Antibody Fv substitutions against the DPH-type MB domain of Yarrowia lipolytica diphthamide biosynthesis protein 4

Target sequence: VFDLTELEEREDADGMFSWYKPCRCGEAGGYVLTEEHLENNEKYYEGVDVQFHEIVVQCGTCSLWITVQYG

Starting Fv: VH: QVQLVESGGGVVQPGRSLRLSCAASGFTYYILNEHWVRQAPGKGLEWVAVISGGGGNTYSVDSVKGRFTISRDNSKNTLFLQMNSLRAEDTAVYYCAKWEVDQLVGLPKLVWGQGTTVTVSS VL: QSVLTQPPSVSAAPGQKVTISCSGSSSVDLADDFSWYQQLPGTAPKLLIYDVDKRPSGIPDRFSGSKSGTSTTLGITGLQTGDEADYYCGTFDISKKQNVFGGGTKLTVL

This is the structural model for those sequences.
């Protein structure tokens, strides 16, 4: 499990953030999270009282995935 | 929960085309990959193709490169496999499989459809 | 030609333990994140184990996974007649950028 702060943060021209982590399969931009992904994931935590939330992210090319913790 | 239903299979002659569809119902995360997997009669599983979450990258097994194209229509939550120049060895049950996450940050799971049968024969 | 080698069949009695091996070819650059799949007769496959030893939701703990080097093992304890199925391992071929399955192992519960 990785904390969101362990991913490379990037900001686009509109001020929206995304987070990147390379996959060991060699693909650039392997794991990519956006603010929209996090917002959609929050729907699963409505009414749930936990300190950190988790999202599963797959590499865009292979079957590998990581869990990212944020909160 | 999420259900996948494949369609578009049938019996066709070699050299013809078919387009398989995989309709998803229920909530899905677009950041997880979607796959086509096939199984020839009496044989094991063979991975065919993948499309990344959000419709980015695609990859396929060597035996179908140049003939099969995986794609997705995100507005309809539907996965496709366009199969051109079909050959007898493409005869198989074709499954779609999609990675998903349980409602509360649960474990990832792989959801499979029921399969659609493609038979390529003279 | 299979980059993942499994025994063609294994058998054991109800209540017993069985293991199914999956050996990766040393000549292929395989991801070490192995998965296991169960296919009951006449049905679609089902994911049993991912990331070597993790179980998705709904899979009982009598199914387990382990890895040593390029080999991975599925363990099934407390065998039931309903476990009679084909079992496949899977991973990613890094150099070809392709997913691969092993050839499958038929489990017979005697």

The site spans a helical face of the target (Glu36, His37, Asn40, Asn41, Tyr44), a strand surface (Ile55, Val56, Gln58, Ser63, Leu64, Trp65) and cysteine-bearing loops around Cys25 and Cys62. Binder residues are marked HC for heavy chain or LC for light chain, and unmarked residues belong to the target. Numbering runs sequentially along each chain and follows no antibody scheme. All structures here, and all gains, losses and neutral effects, are computed estimates rather than measurements.

In round 1, if the binder takes on HC p.Asn33Thr, its engagement with the target is predicted to be preserved. This CDR-H1 asparagine contacts Gln58 and hydrogen bonds to the backbones of Cys59 and Cys62. Threonine trades those two bonds for an extra one to Gln58 in a shifted pose, apparently an even exchange. The starting Fv remains the best design so far.

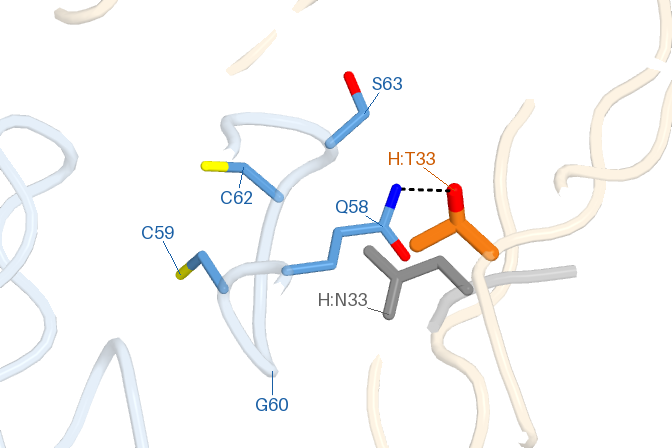
HC p.Asn33Thr, with the old side chain in gray, the new one in orange and target residues including Gln58, Cys59 and Cys62 in blue. The close-ups each come from a single predicted structure, whose polar contacts are dashed; the description keeps to bonds found in a majority of the models.

Round 2 tries HC p.Leu32Met + HC p.Ser52Leu + HC p.Val105His, and predicted affinity is probably down. HC Leu32 originally rests on Val56 and HC Ser52 on Gly60, while HC Val105 has no stable partner. The variant cannot be placed reliably, so the cause is unclear, and it is dropped.

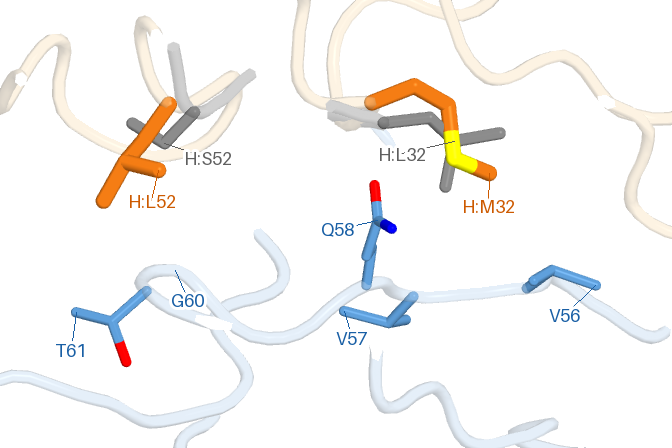
HC p.Leu32Met + HC p.Ser52Leu near target Val56, Gln58 and Gly60.

Binding-wise, the HC p.Val105Asn variant of round 3 is modelled as essentially unchanged. Neither side chain at this CDR-H3 position holds a target contact, which may explain why polarity matters little here, although the pose moves. The substitution is not kept.

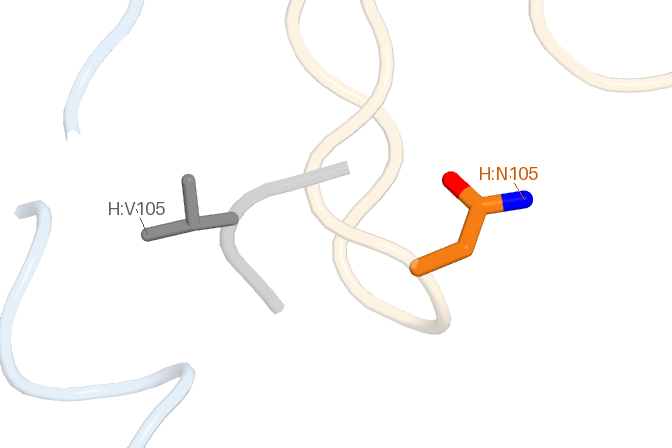
HC p.Val105Asn, with the old binder overlaid on the new pose and no target residue near enough to draw.

If the binder undergoes HC p.Leu104Val + HC p.Val105Ile + LC p.Asn99Ser in round 4, its complex is expected to form about as readily. HC Leu104 only grazes Tyr44, as LC Asn99 does Ser63, and none of the replacements makes a lasting contact. There seems little to lose at these positions, and the starting Fv stays.

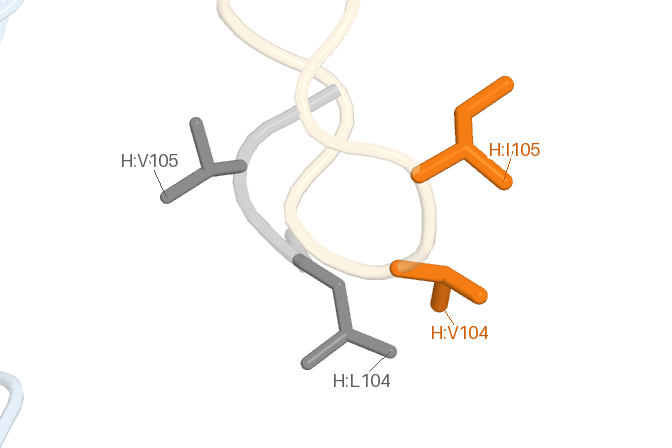
HC p.Leu104Val + HC p.Val105Ile, with the old binder overlaid on the new pose and no target residue in range.

In round 5, with HC p.Ile31Thr + HC p.Trp99Val + LC p.Asp33Glu, predicted engagement is preserved. HC Ile31 lies against His37 and Ile55; threonine keeps His37 and adds hydrogen bonds to the strand backbone at Val56 and Gln58. HC Val99 loses the tryptophan's packing against Trp65, and LC Glu33 leaves Leu64. Gains and losses may cancel, and nothing is carried forward.

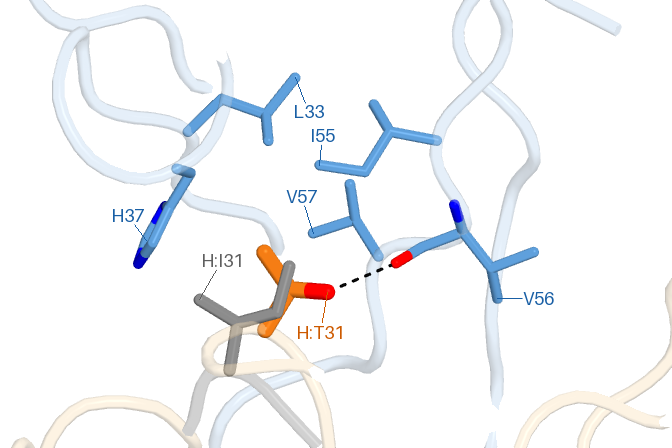
HC p.Ile31Thr near target His37, Ile55, Val56 and Val57.

Round 6 tries HC p.Leu104Val + HC p.Lys109Glu + LC p.Asn99Arg, and computed affinity is flat. The long arginine in CDR-L3 reaches the Cys62 backbone with a hydrogen bond, while neither new HC residue engages the target. The shifted pose loses some CDR-H1 packing against the helix, and the set is not kept.

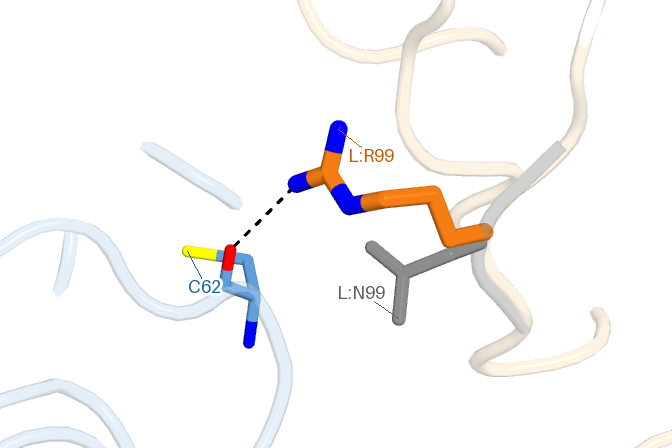
LC p.Asn99Arg near target Cys62, with the old binder overlaid on the new pose.

Binding-wise, round 7's HC p.Tyr29Arg + HC p.Asn33Thr + HC p.Pro108Phe variant is predicted to be about unchanged. HC Arg29 retains the tyrosine's bond to Asn41 and packing against Tyr44, and also hydrogen bonds to Tyr44. HC Thr33 still holds Gln58, and HC Phe108 takes the proline's place against Trp65. Each seems an adequate stand-in, but none is adopted.

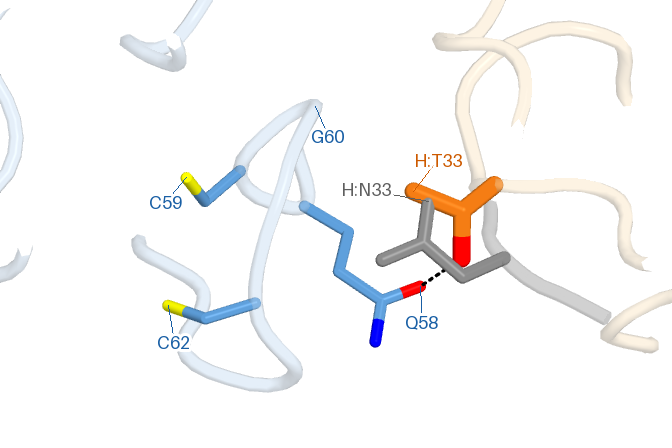
HC p.Asn33Thr near target Gln58, Cys59, Gly60 and Cys62.

If the binder undergoes HC p.Ile31Gly + HC p.Trp99Lys + HC p.Val105Glu in round 8, its complex is expected to form less readily. The set removes side chains that lie against His37, Ile55, Gln58 and Trp65. A charged lysine may replace the indole ring poorly, but no dependable pose is available to confirm this. The set is dropped.

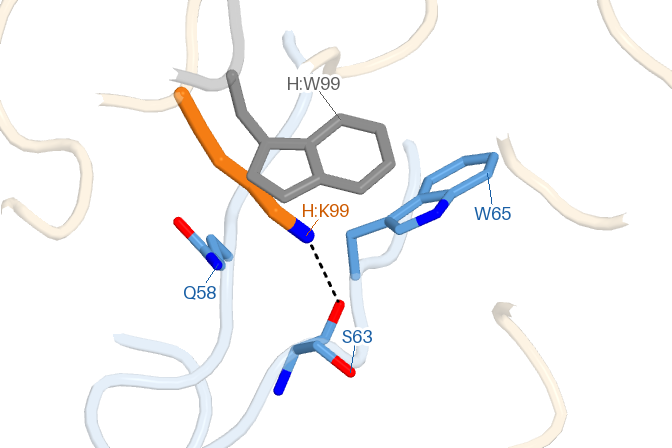
HC p.Trp99Lys near target Gln58, Ser63 and Trp65.

In round 9, if the binder takes on HC p.Leu104Tyr, modelled engagement is preserved. Leucine only brushes Tyr44, and the larger ring finds no regular partner in the shifted pose. The starting Fv is still the best design so far.

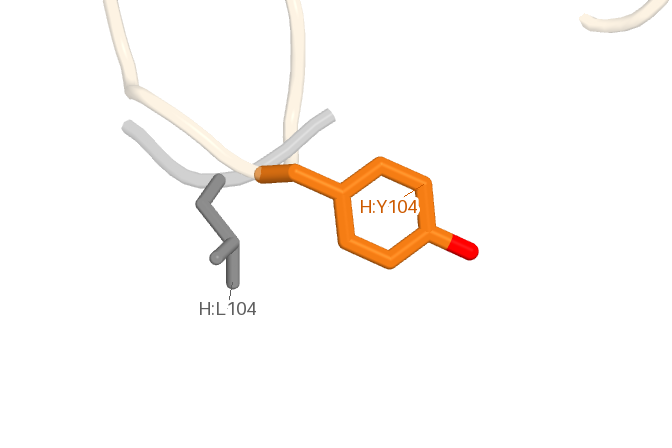
HC p.Leu104Tyr, with the old binder overlaid on the new pose and no target residue close enough to show.

Round 10 tries HC p.Ile31Gly + HC p.Gln103Leu + HC p.Leu107Gln, and predicted affinity is sharply up. Local contacts do not explain it: HC Gly31 gives up packing against His37 and Ile55, HC Leu103 loses the glutamine's contact with Tyr44, and HC Gln107 has no stable partner. The pose shifts, however, so that HC Tyr29 lies against Val56 and bonds to its backbone, while the HC Thr28 backbone bonds to Tyr44. Glycine's flexibility may let CDR-H1 resettle, but it was also present in round 8, so credit belongs to the combination. This becomes the best design so far.

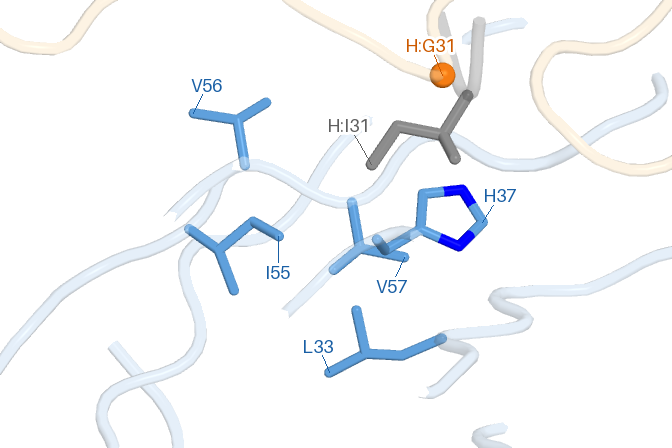
HC p.Ile31Gly near target His37, Ile55 and Val56.

Binding-wise, the LC p.Asp33Glu variant of round 11 is computed to be slightly improved. This CDR-L1 residue keeps its charge and its contact with Leu64, and the extra methylene plausibly lets it reach Cys62. The salt bridge from LC Lys97 to Glu27 also returns. The substitution is carried forward.

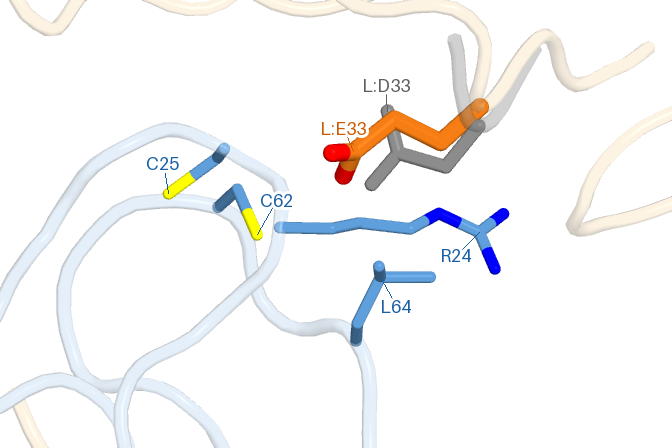
LC p.Asp33Glu near target Arg24, Cys25, Cys62 and Leu64.

If the binder undergoes HC p.Tyr30His + HC p.Gln107Val + LC p.Lys97Asp in round 12, its complex is predicted to form far less readily. By now HC Tyr30 hydrogen bonds to Glu36 and lies across Glu36, His37 and Asn40, whereas histidine merely skims Tyr44. LC Asp97 reverses a charge and loses the bridge to Glu27, and HC Val107 has no firm contact. Either the helix loss or the charge reversal could contribute, and the set is dropped.

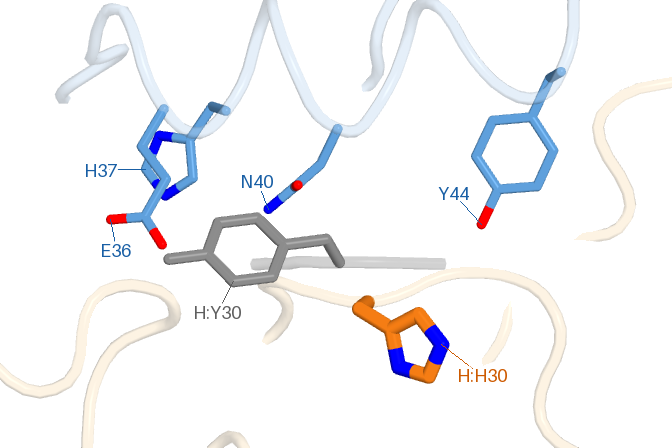
HC p.Tyr30His near target Glu36, His37, Asn40 and Tyr44.

In round 13, with HC p.Tyr30Asn + HC p.Gly106Phe + LC p.Ile94Met, predicted engagement is severely impaired. The short HC Asn30 loses the tyrosine's helix contacts, and neighbouring HC Tyr29 lets go of Tyr44 and Val56. HC Phe106 gains packing against Tyr44 and Tyr45, and LC Met94 stays on Cys25. Suspicion again falls on losing HC Tyr30, though that change is not isolated. Nothing is kept.

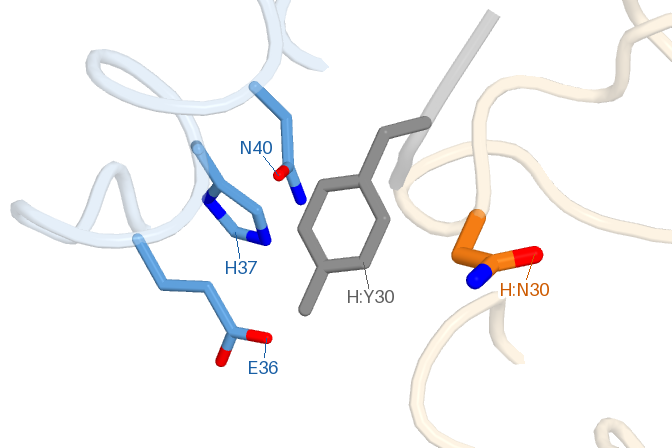
HC p.Tyr30Asn near target Glu36, His37 and Asn40.

Round 14 tries HC p.Lys109Glu + LC p.Pro56Met + LC p.Phe92Val, and computed affinity is up. The first two positions have no lasting target contact before or after. In CDR-L3, LC Val92 keeps the phenylalanine's contacts with Thr61 and Cys62 but releases Cys25. LC Ala31 now meets Cys25, and LC Glu33 bonds to its backbone and lies against Arg24, although the salt bridge to Glu27 is lost. The smaller valine may make room for CDR-L1, but its share cannot be separated. All three enter the best design so far.

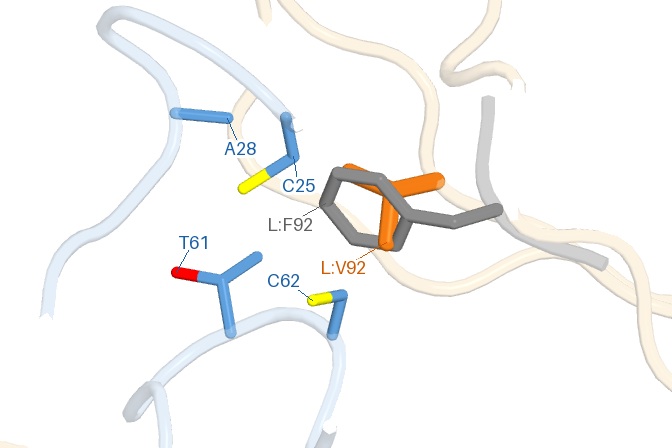
LC p.Phe92Val near target Cys25, Ala28, Thr61 and Cys62.

Binding-wise, the HC p.Tyr29Phe variant of round 15 is modelled as greatly impaired. Tyrosine lies against Tyr44 and Val56 and hydrogen bonds to the Val56 backbone. Phenylalanine, lacking only the hydroxyl, just grazes Asn40, and HC Tyr30 slips off Glu36 and His37. A hydrogen-bonding side chain appears to anchor the loop, which also fits the tolerance of arginine in round 7. The tyrosine stays.

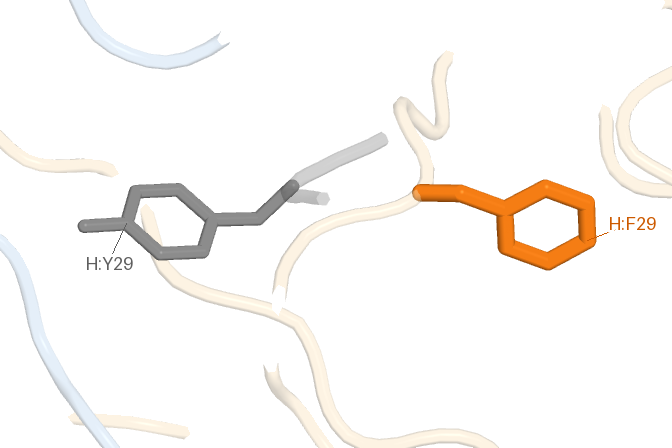
HC p.Tyr29Phe, with the old binder overlaid on the new pose and no target residue near enough to draw.

If the binder undergoes HC p.Phe27Arg in round 16, its complex is expected to form about as readily. HC Phe27 touched Tyr44 at the start but no longer has a stable contact, and arginine only brushes Lys43 and Tyr44. LC Glu33 loses its contacts with Arg24 and Cys25 at no evident cost. The substitution is not adopted.

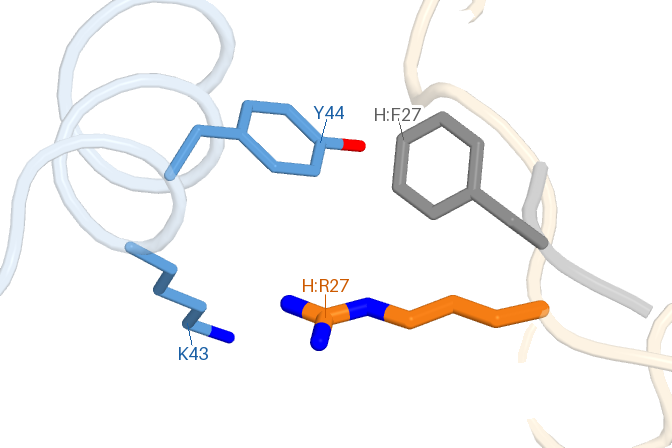
HC p.Phe27Arg near target Lys43 and Tyr44.

In round 17, if the binder takes on HC p.Trp99Asn, its engagement is predicted to be impaired. This CDR-H3 tryptophan spans Gln58, Ser63 and Trp65 and hydrogen bonds to Ser63. Asparagine holds only Gln58, and the pose moves. Since the set containing valine here was neutral and the one containing lysine fared worse, nonpolar surface may matter more than size alone. The tryptophan stays.

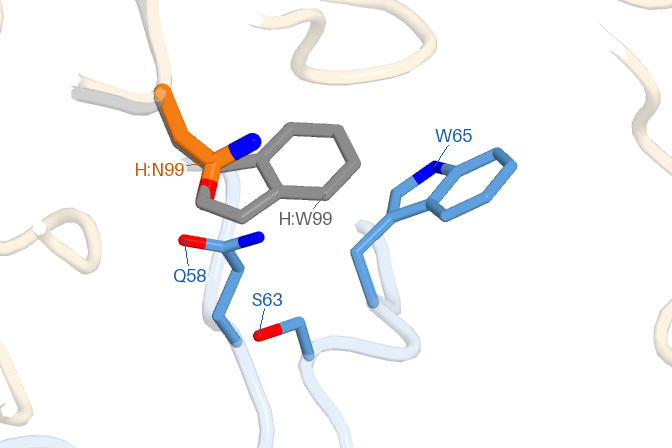
HC p.Trp99Asn near target Gln58, Ser63 and Trp65.

Round 18 tries LC p.Asp51Trp + LC p.Val92Ser + LC p.Ile94Trp, and predicted affinity is sharply down. In CDR-L2, LC Trp51 lies against Leu64 and Trp65 but forfeits the aspartate's salt bridge to Arg24. LC Ser92 loses Thr61, and LC Trp94 contacts Arg24 and Cys25 instead of Ala28. HC Tyr30 also leaves Glu36. Lost charge pairing and added bulk are both plausible causes, and the set is dropped.

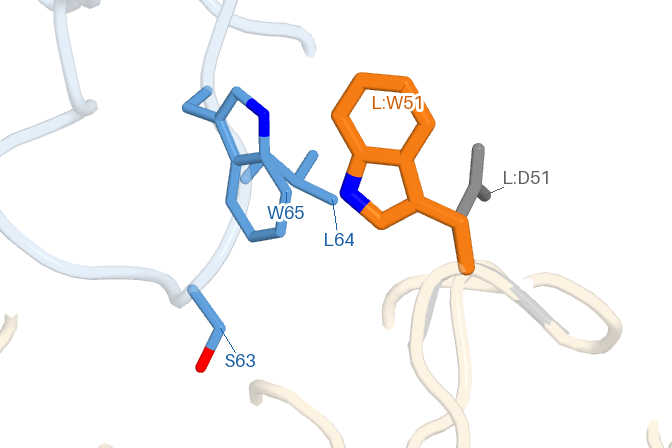
LC p.Asp51Trp near target Ser63, Leu64 and Trp65, with the old binder overlaid on the new pose.

The best design overall combines the substitutions of rounds 10, 11 and 14. Its interface is modelled with confidence, and it is predicted to bind far better than the starting Fv.

Final Fv: VH: QVQLVESGGGVVQPGRSLRLSCAASGFTYYGLNEHWVRQAPGKGLEWVAVISGGGGNTYSVDSVKGRFTISRDNSKNTLFLQMNSLRAEDTAVYYCAKWEVDLLVGQPELVWGQGTTVTVSS VL: QSVLTQPPSVSAAPGQKVTISCSGSSSVDLADEFSWYQQLPGTAPKLLIYDVDKRMSGIPDRFSGSKSGTSTTLGITGLQTGDEADYYCGTVDISKKQNVFGGGTKLTVL

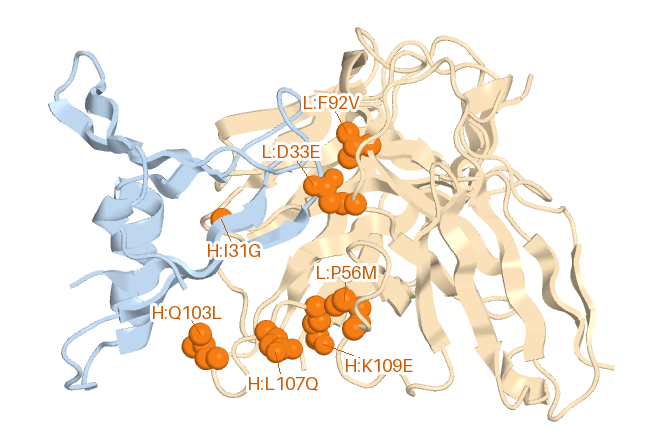
The whole final complex, with the target pale blue, the binder pale orange and side chains that differ from the start as orange spheres.

Against the helix and adjoining strand, the predictions favor two CDR-H1 tyrosines that both pack and hydrogen bond: HC Tyr29 at Tyr44 and Val56, and, on less direct evidence, HC Tyr30 at Glu36, His37 and Asn40. HC Gly31 is favored in company with HC Leu103 and HC Gln107. Along the strands, the models suit a small polar residue at HC 33 facing Gln58 and a hydrophobic one at HC 99, where tryptophan reaches Trp65. Around Arg24 and the cysteine loops, they favor acidic LC Glu33 and LC Asp51 with a compact, nonpolar LC Val92.

The predictions argue against removing the HC Tyr29 hydroxyl or putting asparagine or lysine at HC 99, and against sets that shrink HC Tyr30 or crowd the Arg24 region with tryptophans. Changes at the peripheral positions HC 27, HC 104 and HC 105 offer little expected gain.